# Side-chain swaps in a nanobody modelled against a DjlA N-terminal domain protein

The target was the co-chaperone DjlA N-terminal domain-containing protein from Synechococcus.

Target sequence: METGTAFAAIALAAVASDGVCTREEARALRRELEFRYPYTHMDESAMGTLFDQLLRRIREDGHGDLLTEAAGALDHQQQLTAFAVACNLVRSDYRTTPEEEAFLEDLARAMDLDAADRKTIPHVLTILYRDALQPHPASTGTAG

Starting nanobody, numbered sequentially along the chain: EVQLVESGGGLVQAGGSLRLSCVASGITIDKKFMAWYRQPPGNERDWVATINDDSGYYADSVKGRFTVSRDNAKNTLYLQMNSLEPEDTATYYCWDFSNDIWGQGTLVTVSS

Folding the sequences together gives this model.
Amino acid sequence: METGTAFAAIALAAVASDGVCTREEARALRRELEFRYPYTHMDESAMGTLFDQLLRRIREDGHGDLLTEAAGALDHQQQLTAFAVACNLVRSDYRTTPEEEAFLEDLARAMDLDAADRKTIPHVLTILYRDALQPHPASTGTAG
Amino acid sequence: EVQLVESGGGLVQAGGSLRLSCVASGITIDKKFMAWYRQPPGNERDWVATINDDSGYYADSVKGRFTVSRDNAKNTLYLQMNSLEPEDTATYYCWDFSNDIWGQGTLVTVSS
């Protein structure tokens, strides 16, 4: 598997592991890839073909074997970047569902990430994307 | 030149039905990940329904009333809308995930 295909497979699986994603998730995926080599050298038709192929593979075979193969195609630094991108893509409001946590655990295991990276990378992303100031009290409550 | 063209919109009374069509050219829609969105007047586009291969997925507000489907021979995506409510009034767009292409939209107006 080519490294560009491997990186994209991990990012796509983070938003569409069950074969469904929202328009916002699709846009977030494209933002994570569009300014990274090699995707800066791919036109929209090539990106579309890549995504169609990867979605078909997830649908037919599930994401597990795809993630294992993709992780094996990346070096350690590329794995760290892919893990950070996957962490960022599964976030919606600074929270992660149990299914998304299980996905990230499976990915970290496939990459054999150490405990420090597994903890530090999600933590830094939490810090990066919280509000700059506390919201108004009416907007911070879970009032019905 | 990938192009999506929506049609089938119009004025309908509450409780009525419409079927929207989205004809694709420049791509084959078979098994593709595609969706319907709508933009109510003065609001942002909201997700309505997704089709992935043969499986349809729906927003809670339309679940049980709307059905997404495709006809590969006509290269056309459909949205069957039943039990229409005034809140369904919007311009409806089809979307192709892999190429990130929208149609021009078709207006649906539901009168009370």
């Amino acid at each position: 598997m080519e490294t560009g295909t491997a990186f994209a497979a991990i990012a796509l699986a983070a938003v569409a592991s069950d074969g469904v994603c929202t328009r916002e998730e699709a846009r977030a995926l494209r933002r994570e890839l569009e300014f990274r080599y090699p995707y800066t050298h791919m036109d929209e038709s090539a990106m579309g073909t890549l995504f169609d192929q990867l979605l078909r593979r997830i649908r037919e075979d599930g994401h597990g074997d795809l993630l294992t193969e993709a992780a094996g195609a990346l070096d350690h630094q590329q794995q760290l970047t892919a893990f950070a991108v996957a962490c960022n893509l599964v976030r919606s409001d600074y929270r992660t569902t149990p299914e998304e946590e299980a996905f990230l655990e499976d990915l970290a295991r496939a990459m054999d990430l150490d405990a420090a990276d597994r903890k530090t990378i999600p933590h830094v992303l939490t810090i990066l994307y919280r509000d700059a100031l506390q919201p108004h009290p009416a907007s911070t409550g879970t009032a019905g | 030149e990938v192009q999506l063209v929506e049609s089938g919109g119009g004025l309908v009374q509450a409780g009525g039905s419409l079927r929207l069509s989205c004809v694709a050219s420049g791509i084959t829609i078979d098994k593709k990940f595609m969706a319907w969105y709508r933009q109510p007047p003065g609001n942002e586009r909201d997700w309505v329904a997704t089709i992935n291969d043969d499986s349809g997925y729906y927003a809670d507000s339309v679940k049980g009333r709307f059905t997404v489907s495709r006809d590969n021979a006509k290269n056309t995506l459909y949205l069957q809308m039943n039990s229409l409510e005034p809140e369904d009034t919007a311009t409806y767009y089809c979307w192709d995930f892999s190429n990130d292409i929208w149609g021009q939209g078709t207006l649906v107006t539901v009168s009370s």

All structures and outcomes here were computed rather than measured, with each effect judged by comparing predicted interfaces.

## Trial 1: Y57M, W95Y and N99E

Three swaps were made in the starting nanobody, which served as the first reference. In CDR3, W95 lay against target R23 and A26, while N99 grazed R30, E44 and S45. Y57 in CDR2 had no steady contact.

The set was computed to be unfavorable, and the variant could not be placed confidently. A smaller ring at 95 or an acid near target E44 may have contributed, but the effects were not separable.

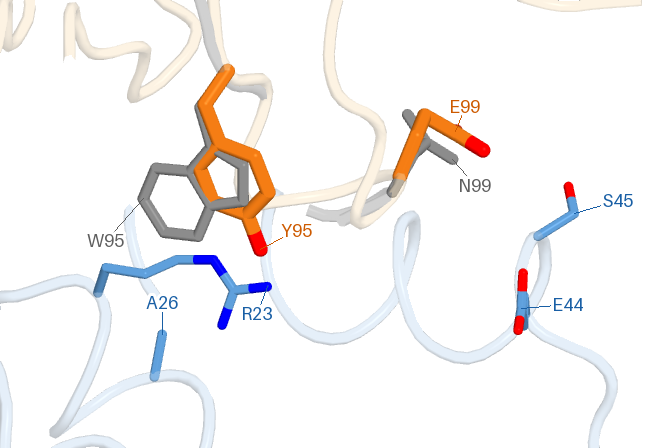
W95Y and N99E laid onto the reference pose near target R23, A26, E44 and S45, with old side chains gray, new ones orange and target residues blue. Dashes in these pictures mark polar contacts in a single prediction; the text goes by what most predictions agree on, which may be fewer bonds.

## Trial 2: F97I and D100Q

Binder F97 nestled among target L12, C21, A26, F51 and L55, with its backbone hydrogen-bonded to R30. Binder D100 only brushed R23 and R30.

Together the swaps were computed to be unfavorable, and no reliable pose emerged. Branched isoleucine may have filled the hydrophobic pocket less well than a flat ring, although a charge near the target arginines was also removed.

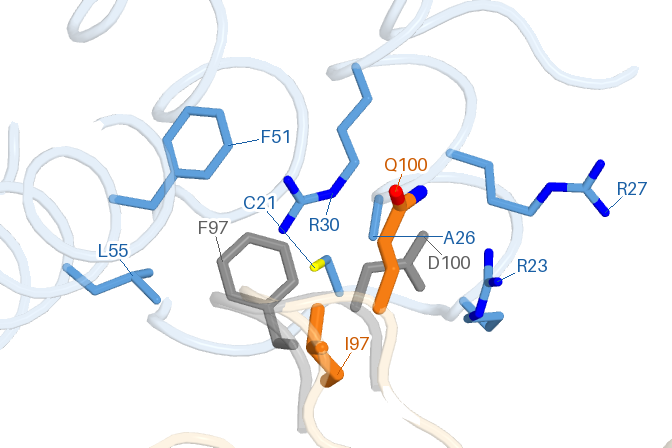
F97I and D100Q laid onto the reference pose beside target C21, R23, A26, R30, F51 and L55.

## Trial 3: F97M, S98A and D100N

This trial changed binder F97 and D100 along with S98, which touched target G48 and formed hydrogen bonds to D52 and, through its backbone, R30.

The combination was computed to be unfavorable, leaving the binding mode uncertain. A ring, a hydroxyl and a charge were removed at once, so no single loss could be blamed.

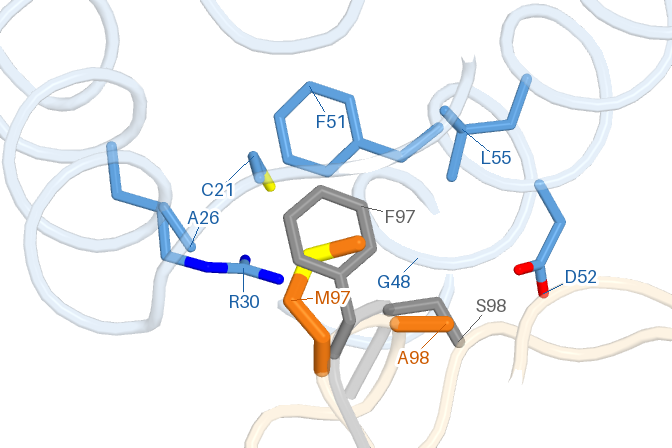
F97M and S98A laid onto the reference pose among target A26, R30, G48, F51, D52 and L55.

## Trial 4: N99D

Binder N99, in light contact with target R30, E44 and S45, was replaced by an acid of nearly the same shape.

This swap was computed to be unfavorable and gave no dependable pose. The added negative charge was the likely cause, since target E44 and D52 lay in this region.

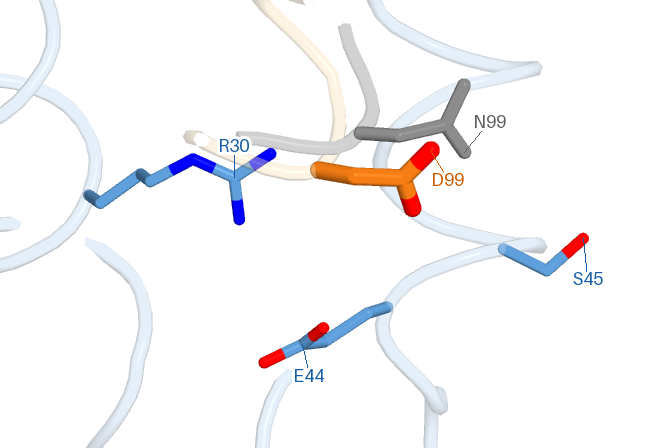
N99D near target R30, E44 and S45.

## Trial 5: D53G and S55D

In CDR2, binder D53 rested against target R59 and formed a salt bridge with it. Binder S55 had no steady contact.

The pair was computed to be strongly favorable and became the reference. G53 only skimmed R59 and D55 made no steady contact, but the backbone of binder K31 gained a hydrogen bond to R59. Glycine may have let the loops settle closer at the cost of the salt bridge, although neither swap was tested alone here.

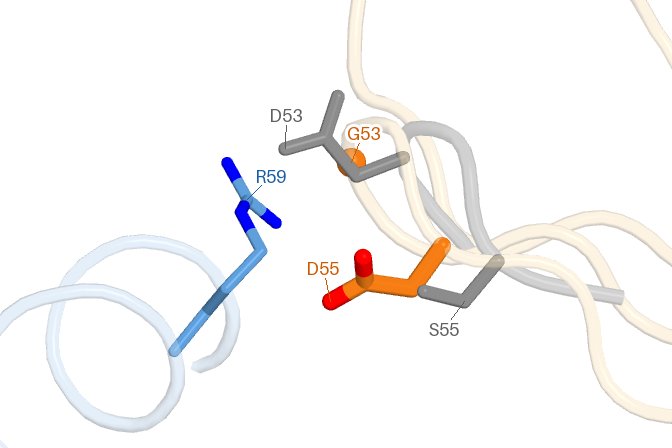
D53G and S55D with target R59.

## Trial 6: K32R and G53D

Binder K32 in CDR1 leaned on target D52 and formed a salt bridge with it, while binder G53 made only glancing contact with R59.

These swaps were computed to be strongly unfavorable, with no trustworthy pose. Restoring aspartate at 53 may have undone the previous gain, but the bulkier arginine tip at 32 could also have interfered.

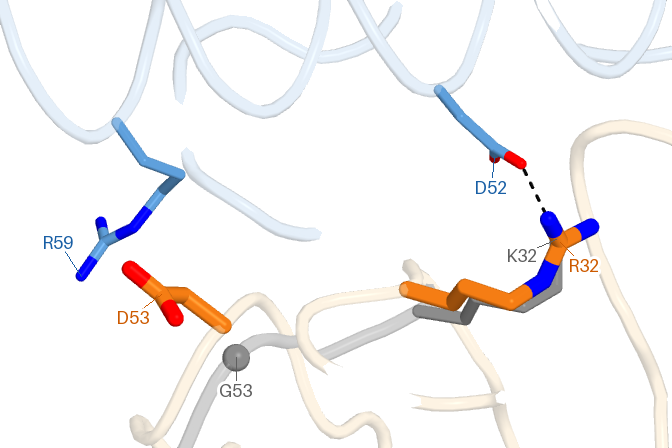
K32R and G53D near target D52 and R59.

## Trial 7: F33Y

Binder F33 in CDR1 sat against target G19, V20, C21 and L55. The swap added a hydroxyl to its ring.

On this reference, the change was computed to be strongly unfavorable, and the complex was no longer confidently modelled. The hydroxyl may have lacked room or a partner in this particular arrangement of the loops.

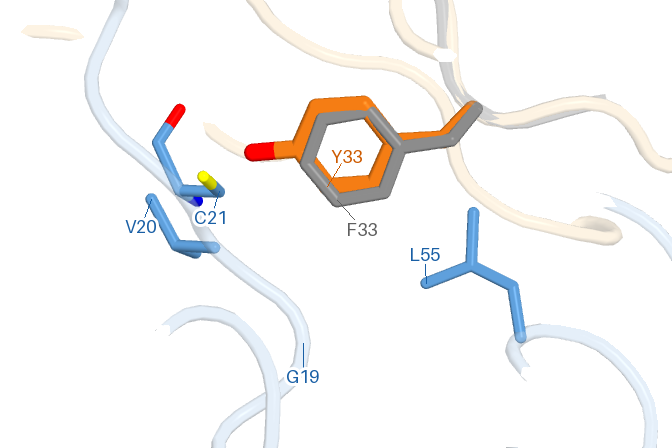
F33Y laid onto the reference pose beside target G19, V20, C21 and L55.

## Trial 8: K32T, F33Y and Y57F

Binder K32 was paired with target D52, F33 covered the G19–C21 loop and L55, and Y57 by now touched V20.

The three swaps were computed to be strongly unfavorable, and the pose was unresolved. F33Y alone had been similarly costly, so little could be inferred about removing the lysine charge or the Y57 hydroxyl.

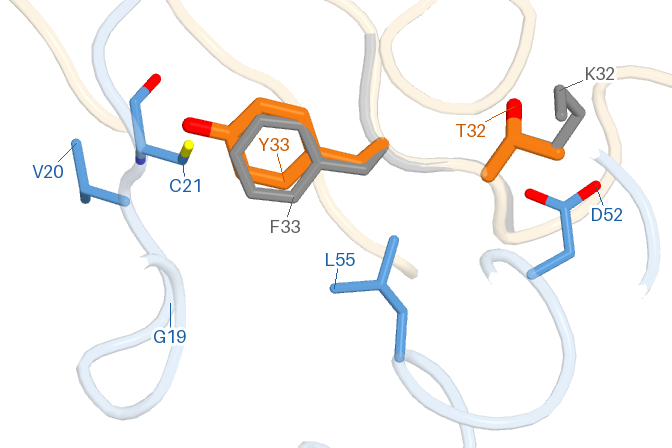
F33Y and K32T laid onto the reference pose near target G19, V20, C21, D52 and L55.

## Trial 9: G53D, Y57D and F97L

Binder G53 grazed target R59, Y57 lay on V20, and F97 occupied the pocket formed by L12, C21, A26 and L55.

This variant was computed to be strongly unfavorable and had no convincing placement. Any of the swaps could have been responsible, since they enlarged position 53, put a charge beside a valine and removed the pocket ring.

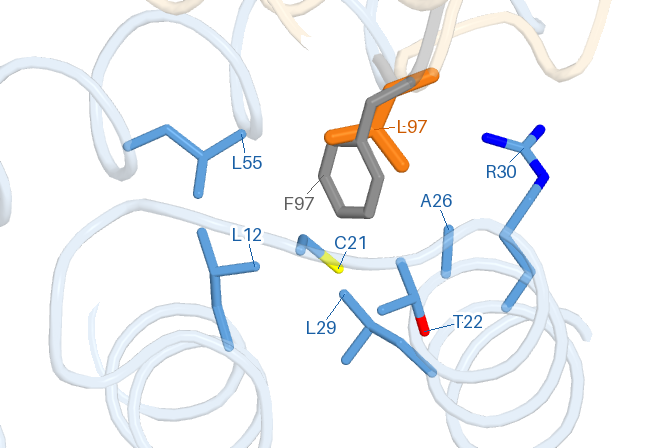
F97L among target L12, C21, A26, L29 and L55.

## Trial 10: N99R

Binder N99 made only faint contact with target R30, E44 and G48.

Arginine there was computed to be favorable and was carried into the reference. R99 lay along target G48 and formed a salt bridge with target D52. Its length and positive charge probably suited this acidic region, consistent with the cost of N99D. The gain came even though binder D96 now sat near the like charge of target D52.

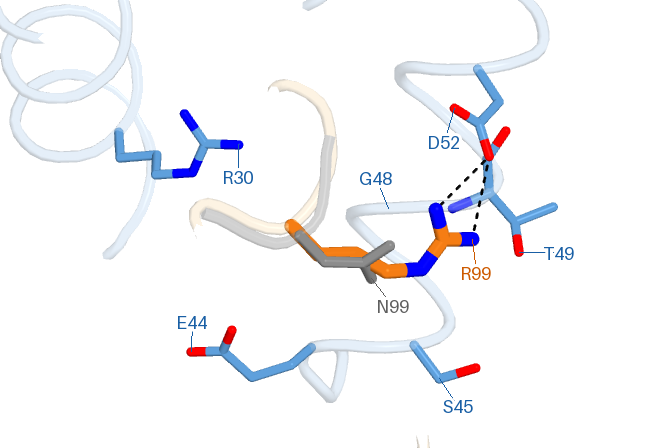
N99R near target R30, E44, G48 and D52.

## Trial 11: F97Q

Binder F97, enclosed by target L12, C21, A26 and L55, was exchanged for a polar residue.

The swap was computed to be strongly unfavorable. Q97 kept the backbone bond to target R30, touched F51, and hydrogen-bonded to R30, D52 and the G48 backbone. Binder F33 and N52 also gained hydrogen bonds, while those from K31 to target R59 and from S98 to target D52 disappeared. The new polar contacts apparently could not make up for vacating the hydrophobic pocket.

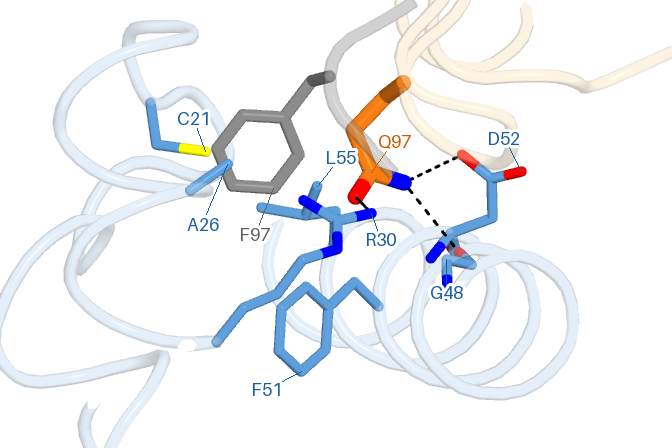
F97Q among target C21, A26, R30, G48, F51, D52 and L55.

## Trial 12: R99S

Binder R99 ran alongside target G48 and formed a salt bridge with target D52.

Shortening it to serine was computed to be strongly unfavorable. S99 merely brushed target R30, and binder D100 lost its contact with that residue, although F97 gained one with F51. Serine presumably lacked both the reach and the charge to engage target D52.

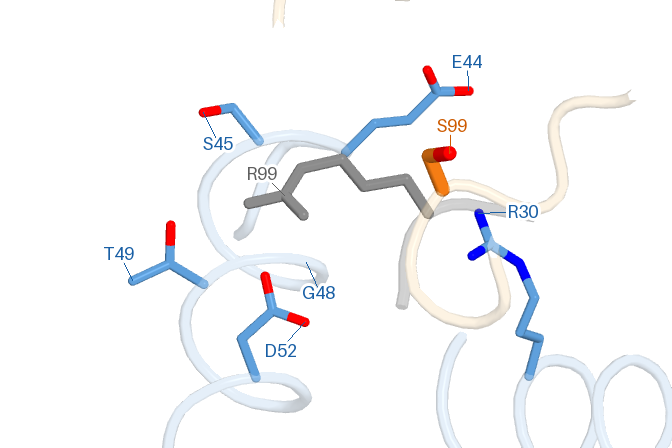
R99S near target R30, E44, G48 and D52.

## Trial 13: G53A

Binder G53, which scarcely contacted target R59, was given a methyl group.

The addition was computed to be unfavorable, even though A53 made fuller contact with R59. This isolated swap suggested that the position benefited from glycine's small size or backbone freedom, in line with trial 5.

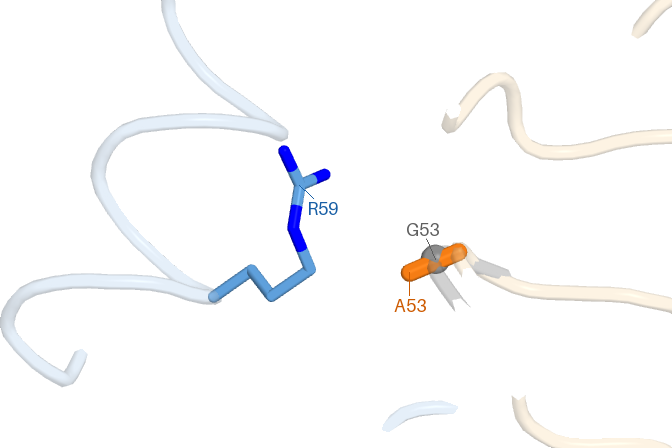
G53A beside target R59.

## Trial 14: F33Y, M34I and N52D

Binder F33 contacted target G19, V20, C21 and L55. Binder M34 had no steady contact, and N52 in CDR2 lightly touched G19 and R59.

The set was computed to be favorable, and all three swaps entered the reference. Y33 hydrogen-bonded to the target C21 backbone and stayed against C21 and L55. Binder D52 pressed against target R59 in a salt bridge, while I34 made no steady contact. Binder W95 gained contact with target T22, and K32 lost its salt bridge to target D52.

Because F33Y alone had been costly, the accompanying swaps or the earlier N99R may have positioned the tyrosine to use its hydroxyl. No swap could be credited individually.

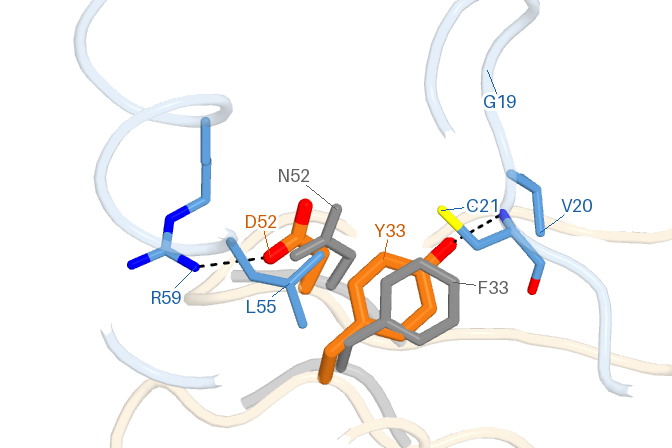
F33Y and N52D near target G19, V20, C21, L55 and R59.

## Trial 15: K32H

Binder K32 still rested on target D52, though without a salt bridge.

Histidine in its place was computed to be strongly unfavorable. H32 kept that contact and added a hydrogen bond. However, binder D52 no longer lay snugly against target R59, and S98 lost its bond to the target D52 backbone. The rigid, mostly neutral ring may have disturbed neighboring contacts that flexible lysine allowed.

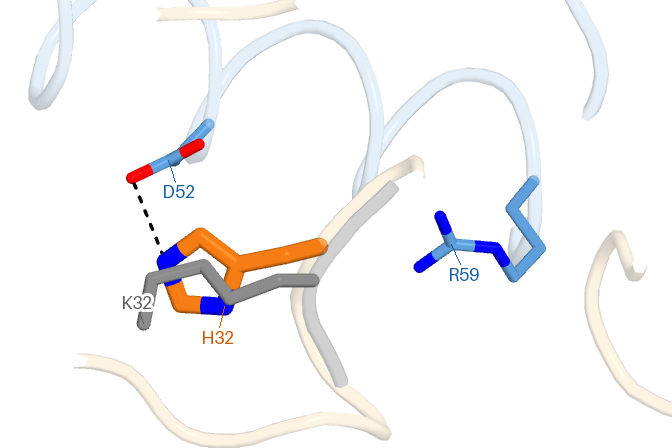
K32H near target D52 and R59.

## Trial 16: G53D and R99N

Both positions were returned to their starting residues. Binder G53 had skimmed target R59, and R99 had engaged G48 and target D52.

The double reversion was computed to be strongly unfavorable and yielded no credible pose. This agreed with the earlier single swaps favoring glycine at 53 and arginine at 99, although the loss could not be divided between them.

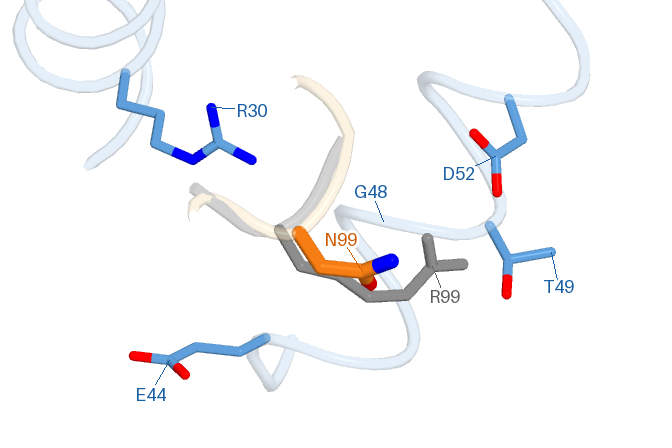
R99N near target R30, E44, G48 and D52.

## Trial 17: K31R

Binder K31 in CDR1 hydrogen-bonded to target R59 through its backbone.

The swap was computed to be roughly neutral, and the reference was retained. R31 formed a salt bridge with target E60 but also approached the positive R56 and R59, and the backbone bond was no longer seen. These gains and costs may have cancelled.

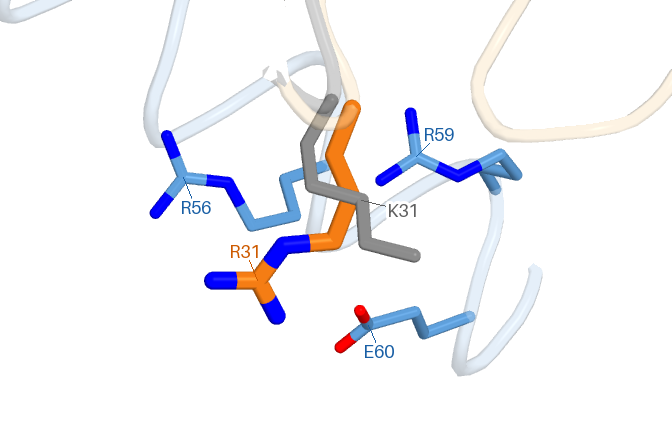
K31R near target R56, R59 and E60.

## Trial 18: F97R, S98D and D100I

Binder F97 filled the pocket of target L12, C21, A26, L29 and L55. S98 touched G48 and hydrogen-bonded to R30 and target D52, while D100 lay against R30 and formed a salt bridge with R23.

The set was computed to be strongly unfavorable, and no pose was predicted with confidence. A charge in the hydrophobic pocket, an acid facing target D52 and the lost salt bridge were all plausible causes.

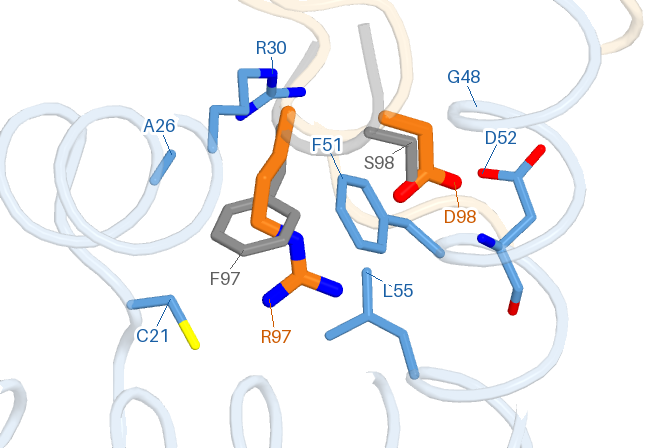
F97R and S98D laid onto the reference pose among target C21, A26, R30, G48, D52 and L55.

## The final design and what the predictions favored

The best design was the reference from trial 14, carrying F33Y, M34I, N52D, D53G, S55D and N99R. It was computed to be strongly favorable relative to the start, with a confidently predicted interface.

Final nanobody: EVQLVESGGGLVQAGGSLRLSCVASGITIDKKYIAWYRQPPGNERDWVATIDGDDGYYADSVKGRFTVSRDNAKNTLYLQMNSLEPEDTATYYCWDFSRDIWGQGTLVTVSS

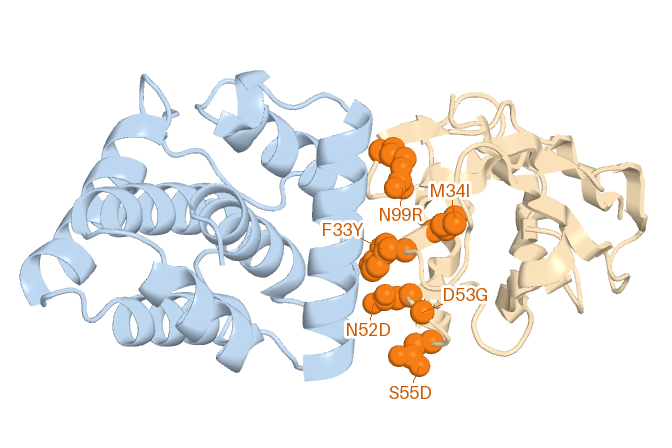
The final complex, with the target pale blue, the binder pale orange and side chains that differ from the start as orange spheres.

The predictions favored a hydrophobic anchor surrounded by matched polar contacts. Binder F97 occupied the pocket of target L12, C21, A26, L29 and L55, and every variant replacing it fared worse, though only glutamine was tested alone. Binder W95 and W102 lay against target R23, while W47 and Y57 covered V20.

Around target D52, the predictions favored a long, positive side chain at binder 99, lysine at 32 and the hydrogen bonds of S98. Target R23 and R59 were met by binder D100 and D52, respectively, with glycine preferred at 53. Tyrosine at 33 was favorable only in a design that also carried I34, D52 and R99, while position 31 accepted lysine or arginine.

The changes predicted to be best avoided were a polar residue at 97, an acidic or short side chain at 99, histidine at 32 and added bulk at 53, even when they created new contacts.